Client: The target is a DUF3788 domain-containing protein from Sphaerochaeta: MWHLMFSEDQAPSLNQMSEFVGSERKRWDHLNEYLQGTYHVTPSIEYSSCSAQPGWNVKYRKGGKSLCTLYPLKDSFIALVVVGPKNDEQVAFEMEAGLFSSSVSNTFAKAKPMSMGRWLMIEAVDDDVLEDIKHLISIRLAS

The starting nanobody, numbered sequentially along the chain, is: EVQLVESGGGVVQPGGSLRLSCVASRIDVSLKTMAWYRQTPGNQRDWLATIIRNGKSAYADSVKGRFTVSRDNAKNTVYLQMNSLRPEDTALYYCRDTTFDYWGQGTLVTVSS

Backbone model:
């Protein structure tokens, strides 16, 4: 369990997180490098005691806005991306038009729209999903 | 400030072809969702085609198979290739940056014999 490997007072490095992500290490490394290079942001390694996603995670912010949160899993990872209320109609349209993978479209449909947006927990299972994550982040930044 | 400038409209006979261009300034079309719309007098703008960041595209049923959206990132330009044109394609055509909700001024296409 990731949260058992590093206690709240013992933050991991990005490389230690990448090692735990295991078989998805290339996608994890690529997404982290992409965000840093494309948006000129630095990762914030933060601890969560939340029972759903406990332990250390990576948060990226720009202009006071959260772009995403990355949760390491054994041989996988989850990207949390928020679809803001002013972008919801655009994203819903693109989902209906078939511009996202079916797994991401299903995640969007199941996420309840809240006053601050839809919170999409997306497991990075392949390159198409990774591209969908990048696209959602670009929409998030524009809002 | 962001500007989208459409061009390539004109008069064409039924069955003919046109390629519309949308040149953008102050935004990077390669990072945006870009779309084409058209409008006839007295009606709302109708969606035609969308191209997203990774190059995927989608089309309204009325134009699918006849129209193709594409872009040239080096020229910061989005295109609409229109083939097999019909009189009902006569309209003012708009380029849109859907993410920021910017619109061009439009370019007129007239399809008549």
């Amino acid at each position: 369990m990731w949260h058992l490997m590093f206690s709240e007072d013992q933050a991991p490095s990005l490389n230690q997180m990448s090692e735990f992500v295991g078989s998805e290490r290339k996608r994890w490394d690529h997404l982290n490098e992409y965000l840093q290079g494309t948006y000129h942001v630095t990762p914030s390694i933060e601890y969560s005691s939340c029972s759903a996603q406990p332990g250390w995670n990576v948060k990226y912010r720009k202009g006071g806005k959260s772009l995403c949160t990355l949760y390491p899993l054994k041989d996988s990872f989850i990207a949390l991306v928020v679809v803001g209320p002013k972008n919801d109609e655009q994203v819903a349209f693109e989902m209906e038009a078939g511009l996202f993978s079916s797994s991401v479209s299903n995640t969007f449909a199941k996420a309840k729209p809240m006053s601050m947006g839809r919170w999409l927990m997306i497991e990075a299972v392949d390159d198409d999903v990774l591209e969908d994550i990048k696209h959602l982040i670009s929409i998030r930044l524009a809002s | 400030e962001v500007q989208l400038v459409e061009s390539g409209g004109g008069v064409v006979q039924p069955g003919g072809s046109l390629r519309l261009s949308c040149v953008a300034s102050r935004i990077d079309v390669s990072l945006k969702t870009m779309a084409w719309y058209r409008q006839t007098p007295g009606n709302q703008r109708d969606w035609l085609a969308t191209i997203i960041r990774n190059g995927k595209s989608a089309y309204a049923d009325s134009v699918k198979g006849r129209f193709t959206v594409s872009r040239d990132n080096a020229k910061n330009t989005v295109y609409l290739q229109m083939n097999s044109l019909r009189p009902e394609d006569t309209a003012l055509y708009y380029c849109r940056d859907t993410t920021f909700d910017y619109w061009g001024q439009g370019t007129l296409v007239t399809v008549s014999s």

Consultant: Every structure and binding outcome here is a computed prediction, not a measurement.

Client: Suppose we change the binder's Thr33 to Ser, in CDR1. Is that an upgrade?

Consultant: Yes, a predicted upgrade, and it becomes the baseline. Serine keeps threonine's hydrogen bonds to the target's Gln90 and Glu94 and adds one to His135. Losing the methyl group may give the hydroxyl more freedom.

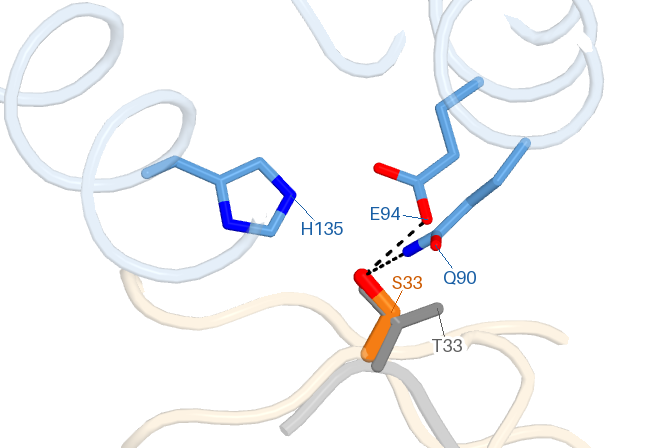
Thr33 to Ser, with the old side chain gray, the new one orange and the target's Gln90, Glu94 and His135 blue. These views use one predicted model apiece and draw its polar contacts as dashes; the discussion ignores those that don't recur across predictions.

Client: Is binding lower or higher after Thr50 to Trp, in CDR2?

Consultant: Predicted to be much lower. Threonine rests against the target's Leu99, while tryptophan yields no reliable complex. Its double ring probably lacks room.

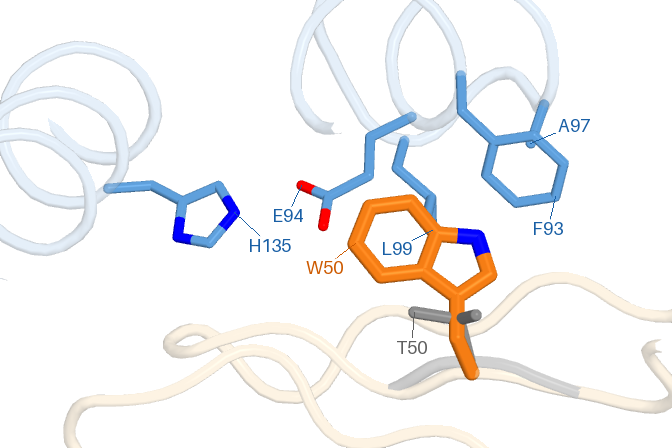
Thr50 to Trp, overlaid on the earlier pose near the target's Phe93, Glu94 and Leu99.

Client: What do Ser33 to Ala and CDR3's Phe100 to Tyr together do to the bound state?

Consultant: They destabilise it in the model. Alanine loses serine's hydrogen bonds and only grazes the target's Glu94 and His135, while tyrosine meets its Ala142 as phenylalanine does. The missing hydroxyl at 33 is the likelier cause, but the changes aren't separated.

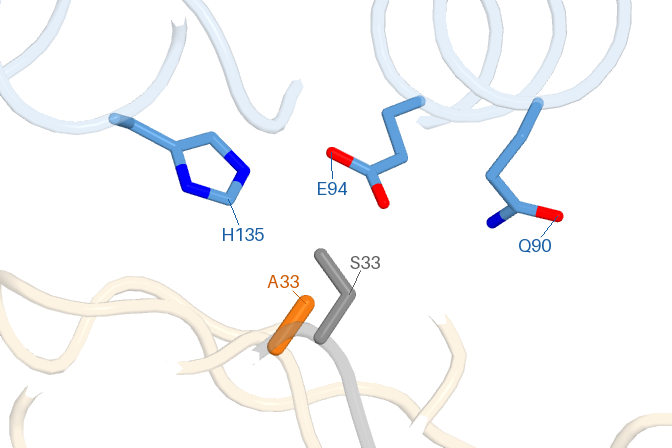
Ser33 to Ala beside the target's Gln90, Glu94 and His135.

Client: Does a design with Ser57 to Pro, in CDR2, bind less well than the baseline?

Consultant: Yes, less well by prediction. Serine brushes the target's Leu99; proline brushes Leu99 and Ala97, and the binder sits differently. Proline's rigid backbone may reshape the loop.

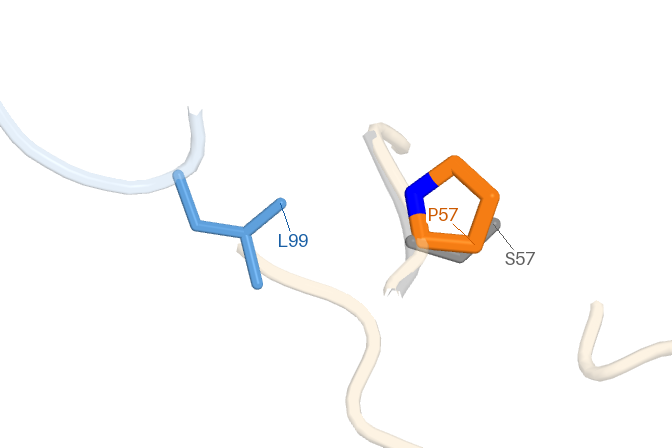
Ser57 to Pro near the target's Leu99, with the old binder overlaid on the new pose.

Client: Would Thr98 to Lys, in CDR3, hurt the binder's grip?

Consultant: Yes, it is expected to weaken it greatly. Threonine hydrogen-bonds to the target's Gln90, but with lysine no dependable pose emerges. A long, charged chain may not fit there.

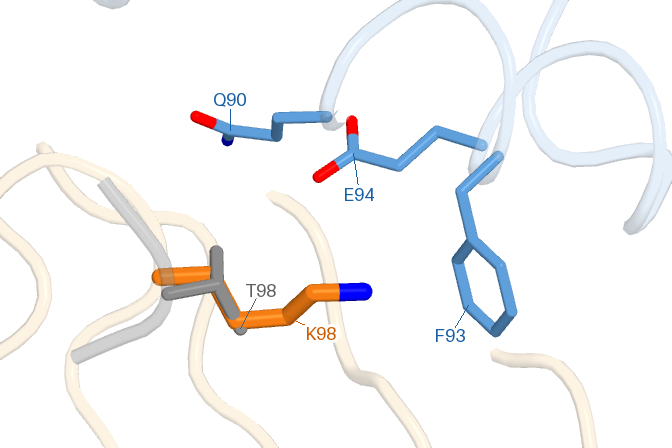
Thr98 to Lys, overlaid on the earlier pose near the target's Gln90, Phe93 and Glu94.

Client: How would Lys56 to Val, in CDR2, fare against the baseline?

Consultant: Far worse, the prediction says. Lysine lies against the target's Leu99, and valine leaves the docking uncertain. A short, branched side chain may be a poor substitute for lysine's reach and charge.

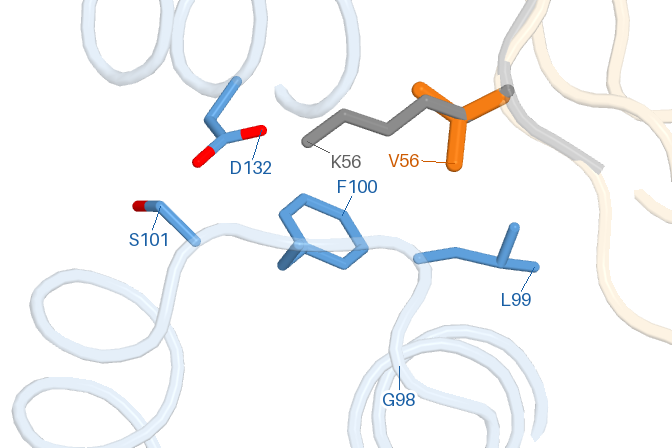
Lys56 to Val, overlaid on the earlier pose near the target's Leu99 and Asp132.

Client: Suppose we swap CDR2's Arg53 to Ile. An upgrade?

Consultant: Yes, a computed upgrade, and the new baseline. Arginine has a hydrogen bond to the target's Tyr34 and a salt bridge to Glu131, but puts positive charge near Lys134. Isoleucine gives up both bonds, keeps the packing against Lys134 and His135, and adds Ser138. Relief from repulsion, with a snug fit, plausibly outweighs the loss.

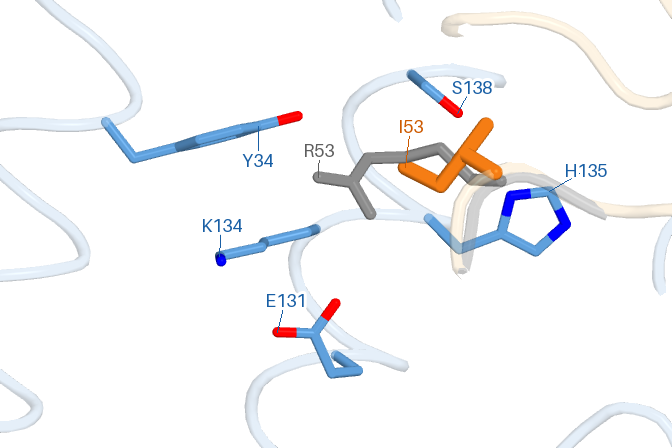
Arg53 to Ile among the target's Tyr34, Glu131, Lys134, His135 and Ser138.

Client: Is binding lower or higher with Ser33 to Lys?

Consultant: Lower in the model. Serine's hydrogen bonds to the target's Gln90, Glu94 and His135 give way to simple packing on His135, and the pose shifts. Lysine seems too long for this polar site.

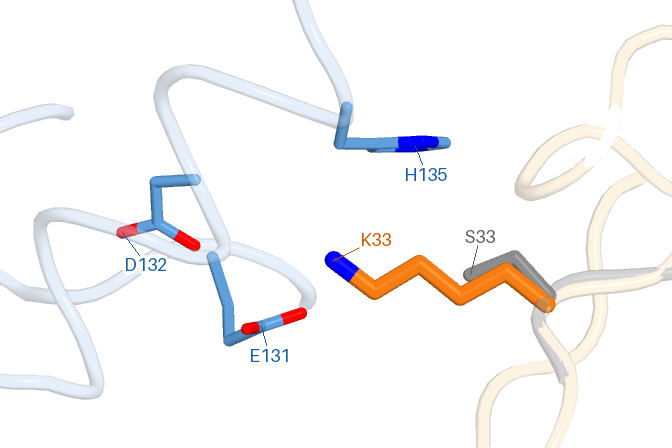
Ser33 to Lys near the target's Glu131, Asp132 and His135, with the old binder overlaid on the new pose.

Client: How does Lys56 to Met affect the bound state?

Consultant: It is predicted to be destabilised. Methionine still lies against the target's Leu99. Elsewhere, the binder's Thr98 gains a hydrogen bond to the target's Gln90, and the binder's Thr99 loses touch with the target's Ile139. Since valine and methionine both fall short, lysine's charge may matter, though the contacts don't establish that.

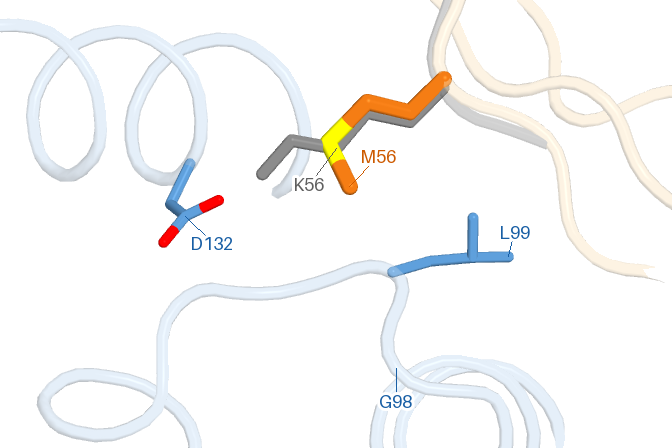
Lys56 to Met beside the target's Gly98, Leu99 and Asp132.

Client: Does Thr99 to Glu, in CDR3, bind less well than the baseline?

Consultant: Yes, it is expected to. Glutamate keeps the packing on the target's Ile139 and Ala142 but trades a hydrogen bond to Gln90 for one to Ser138. The binder's Thr98 picks up a bond to that glutamine, so the contacts give no clear explanation. Partly burying a charge may be costly.

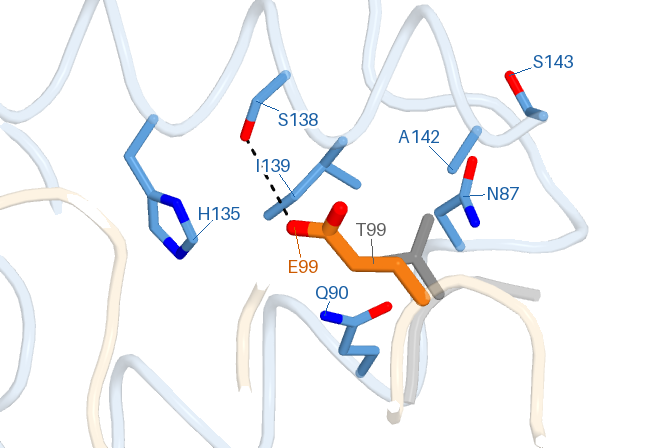
Thr99 to Glu among the target's Gln90, Ser138, Ile139 and Ala142.

Client: Would Ile52 to Phe, in CDR2, hurt the grip?

Consultant: Yes, severely, by prediction. Isoleucine nestles against the target's Leu99 and His135, whereas phenylalanine gives no trustworthy pose. The ring is probably too bulky.

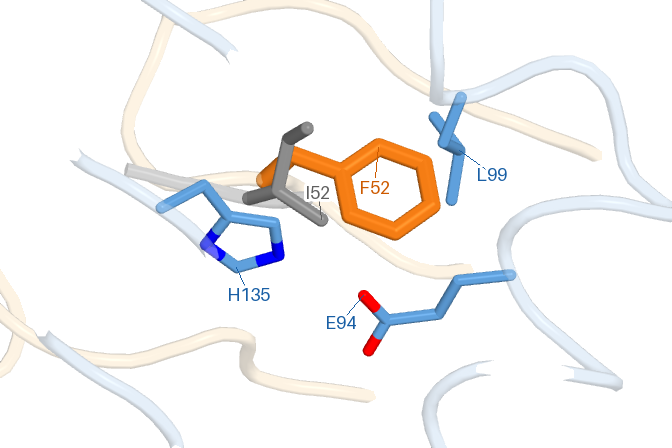
Ile52 to Phe, overlaid on the earlier pose near the target's Glu94, Leu99 and His135.

Client: How would Thr99 to Asn with Phe100 to Gln fare?

Consultant: Likely better, the model says, and both join the baseline. Asparagine keeps threonine's hydrogen bond to the target's Gln90 and its packing on Ile139 and Ala142, and adds a backbone hydrogen bond with Asn87. Glutamine meets Ala142 as phenylalanine does. The added bond may help, but neither change can be credited alone.

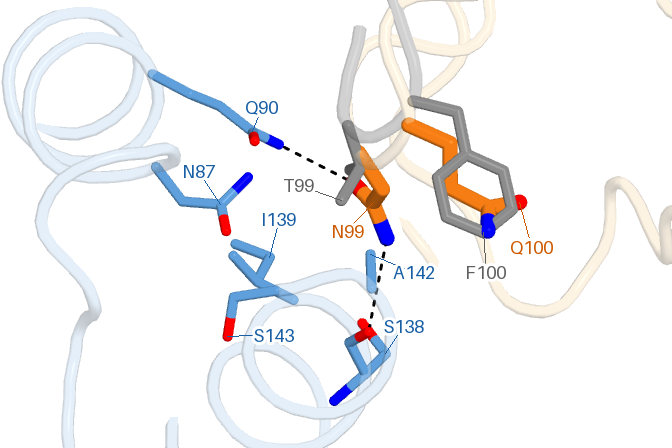
Thr99 to Asn and Phe100 to Gln near the target's Asn87, Gln90, Ile139 and Ala142.

Client: Suppose we combine Leu31 to Phe, in CDR1, with Ala58 to Trp, in CDR2. Is that an upgrade?

Consultant: No, a large predicted downgrade. Leucine touches the target's Thr38, and alanine its Ala97 and Leu99. With both enlarged, no convincing complex forms. Crowding is plausible at either site.

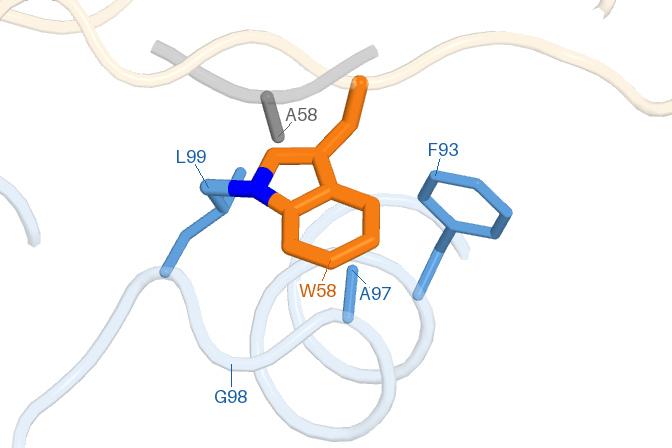
Ala58 to Trp near the target's Phe93, Ala97 and Leu99.

Client: Is binding lower or higher after Asn99 to Lys?

Consultant: Much lower, as computed. Lysine hydrogen-bonds to the target's Asn87 but loses Gln90, Ile139 and Ala142. New hydrogen bonds from the binder's Ser33 and Thr98 don't compensate. Like glutamate, lysine suggests that long, charged side chains suit this spot poorly.

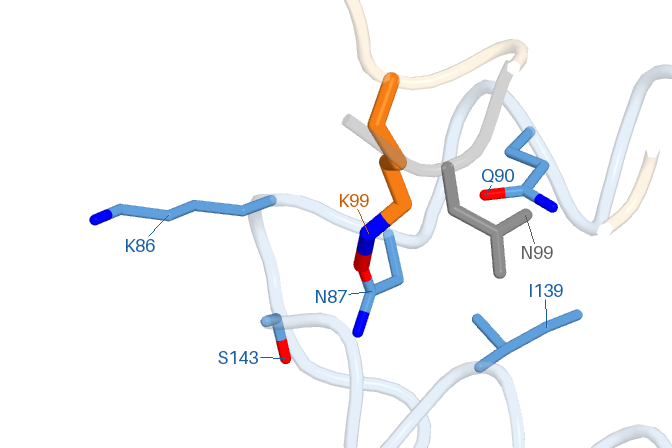
Asn99 to Lys near the target's Asn87, Gln90 and Ile139, with the old binder overlaid on the new pose.

Client: What do Ile53 to Phe and Asn54 to Lys, both in CDR2, do to the bound state?

Consultant: The model has it destabilised. Position 53 still meets the target's Lys134, His135 and Ser138, and 54 still meets its Glu131, with no salt bridge from the new lysine. The binder's Lys56 even gains a hydrogen bond to the backbone of the target's Leu99. These contacts don't explain the decline or single out either change.

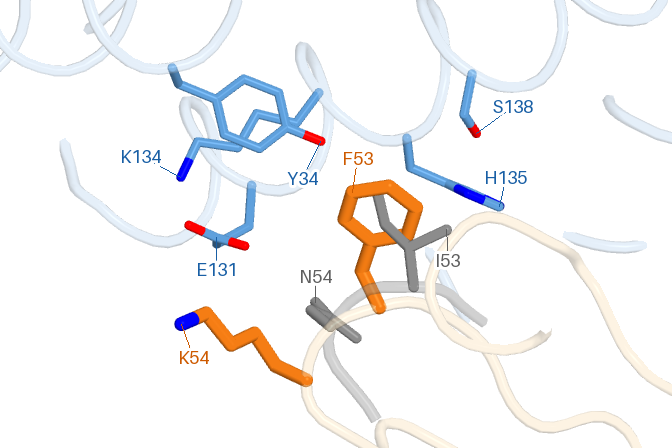
Ile53 to Phe and Asn54 to Lys beside the target's Glu131, Lys134, His135 and Ser138.

Client: Does Ile52 to Gln bind less well than the baseline?

Consultant: Yes, far less well by prediction. Isoleucine's packing on the target's Leu99 and His135 gives way to an unresolved pose. A polar amide presumably suits this greasy contact poorly.

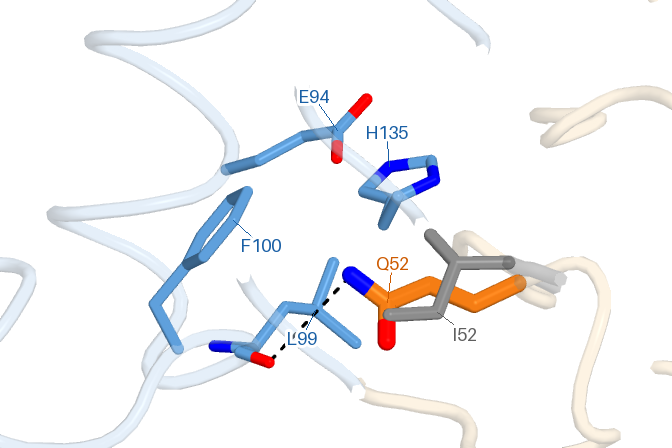
Ile52 to Gln near the target's Glu94, Leu99 and His135.

Client: Would Ile52 to Phe hurt the grip on the current baseline?

Consultant: Yes, the expected loss is again large, with no credible pose to replace isoleucine's fit against the target's Leu99 and His135. Taken with glutamine, this suggests that both shape and hydrophobicity matter.

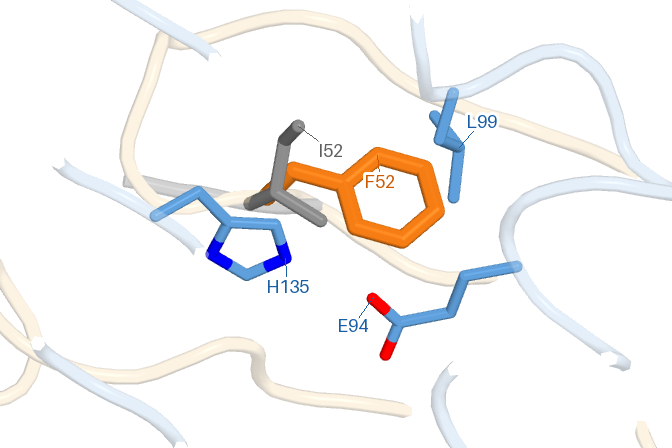
Ile52 to Phe, overlaid on the earlier pose beside the target's Glu94, Leu99 and His135.

Client: Which design is best overall?

Consultant: The one carrying Thr33 to Ser, Arg53 to Ile, Thr99 to Asn and Phe100 to Gln. It is predicted to bind far better than the start, with a confidently modelled interface. Its sequence is: EVQLVESGGGVVQPGGSLRLSCVASRIDVSLKSMAWYRQTPGNQRDWLATIIINGKSAYADSVKGRFTVSRDNAKNTVYLQMNSLRPEDTALYYCRDTNQDYWGQGTLVTVSS

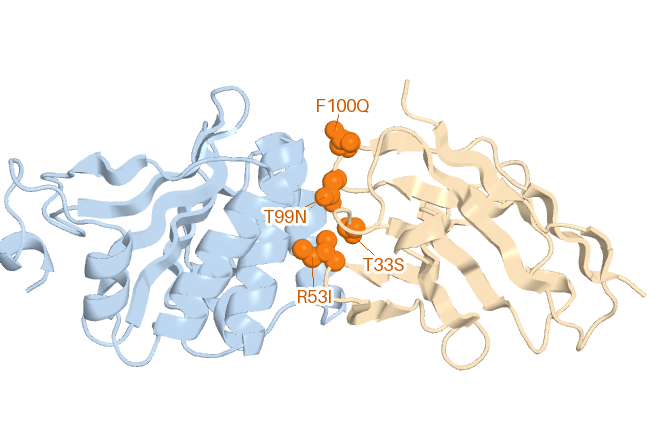
The final complex, with the target pale blue, the binder pale orange and the changed side chains as orange spheres.

Client: What does this target want from a binder?

Consultant: The predictions favor close packing around the target's Leu99, supplied by the binder's Thr50, Ile52, Lys56 and Ala58, with framework Trp47 against the target's Phe93. Position 52 suits a branched hydrocarbon, and 56 does best with lysine. At 53, isoleucine is favored against the target's Lys134, His135 and Ser138.

The polar contacts favor short, neutral side chains. In the final model, the binder's Ser33 hydrogen-bonds to the target's Glu94, and the binder's Thr98 rests on the target's Gln90. The binder's Asn99 bonds with the target's Asn87 and Gln90 and, with Gln100 beside it, covers the target's Ala142.

The predictions argue against large rings at binder positions 50 and 52, or at 31 and 58 together, and against glutamine at 52, proline at 57, lysine at 33, 98 or 99, and glutamate at 99.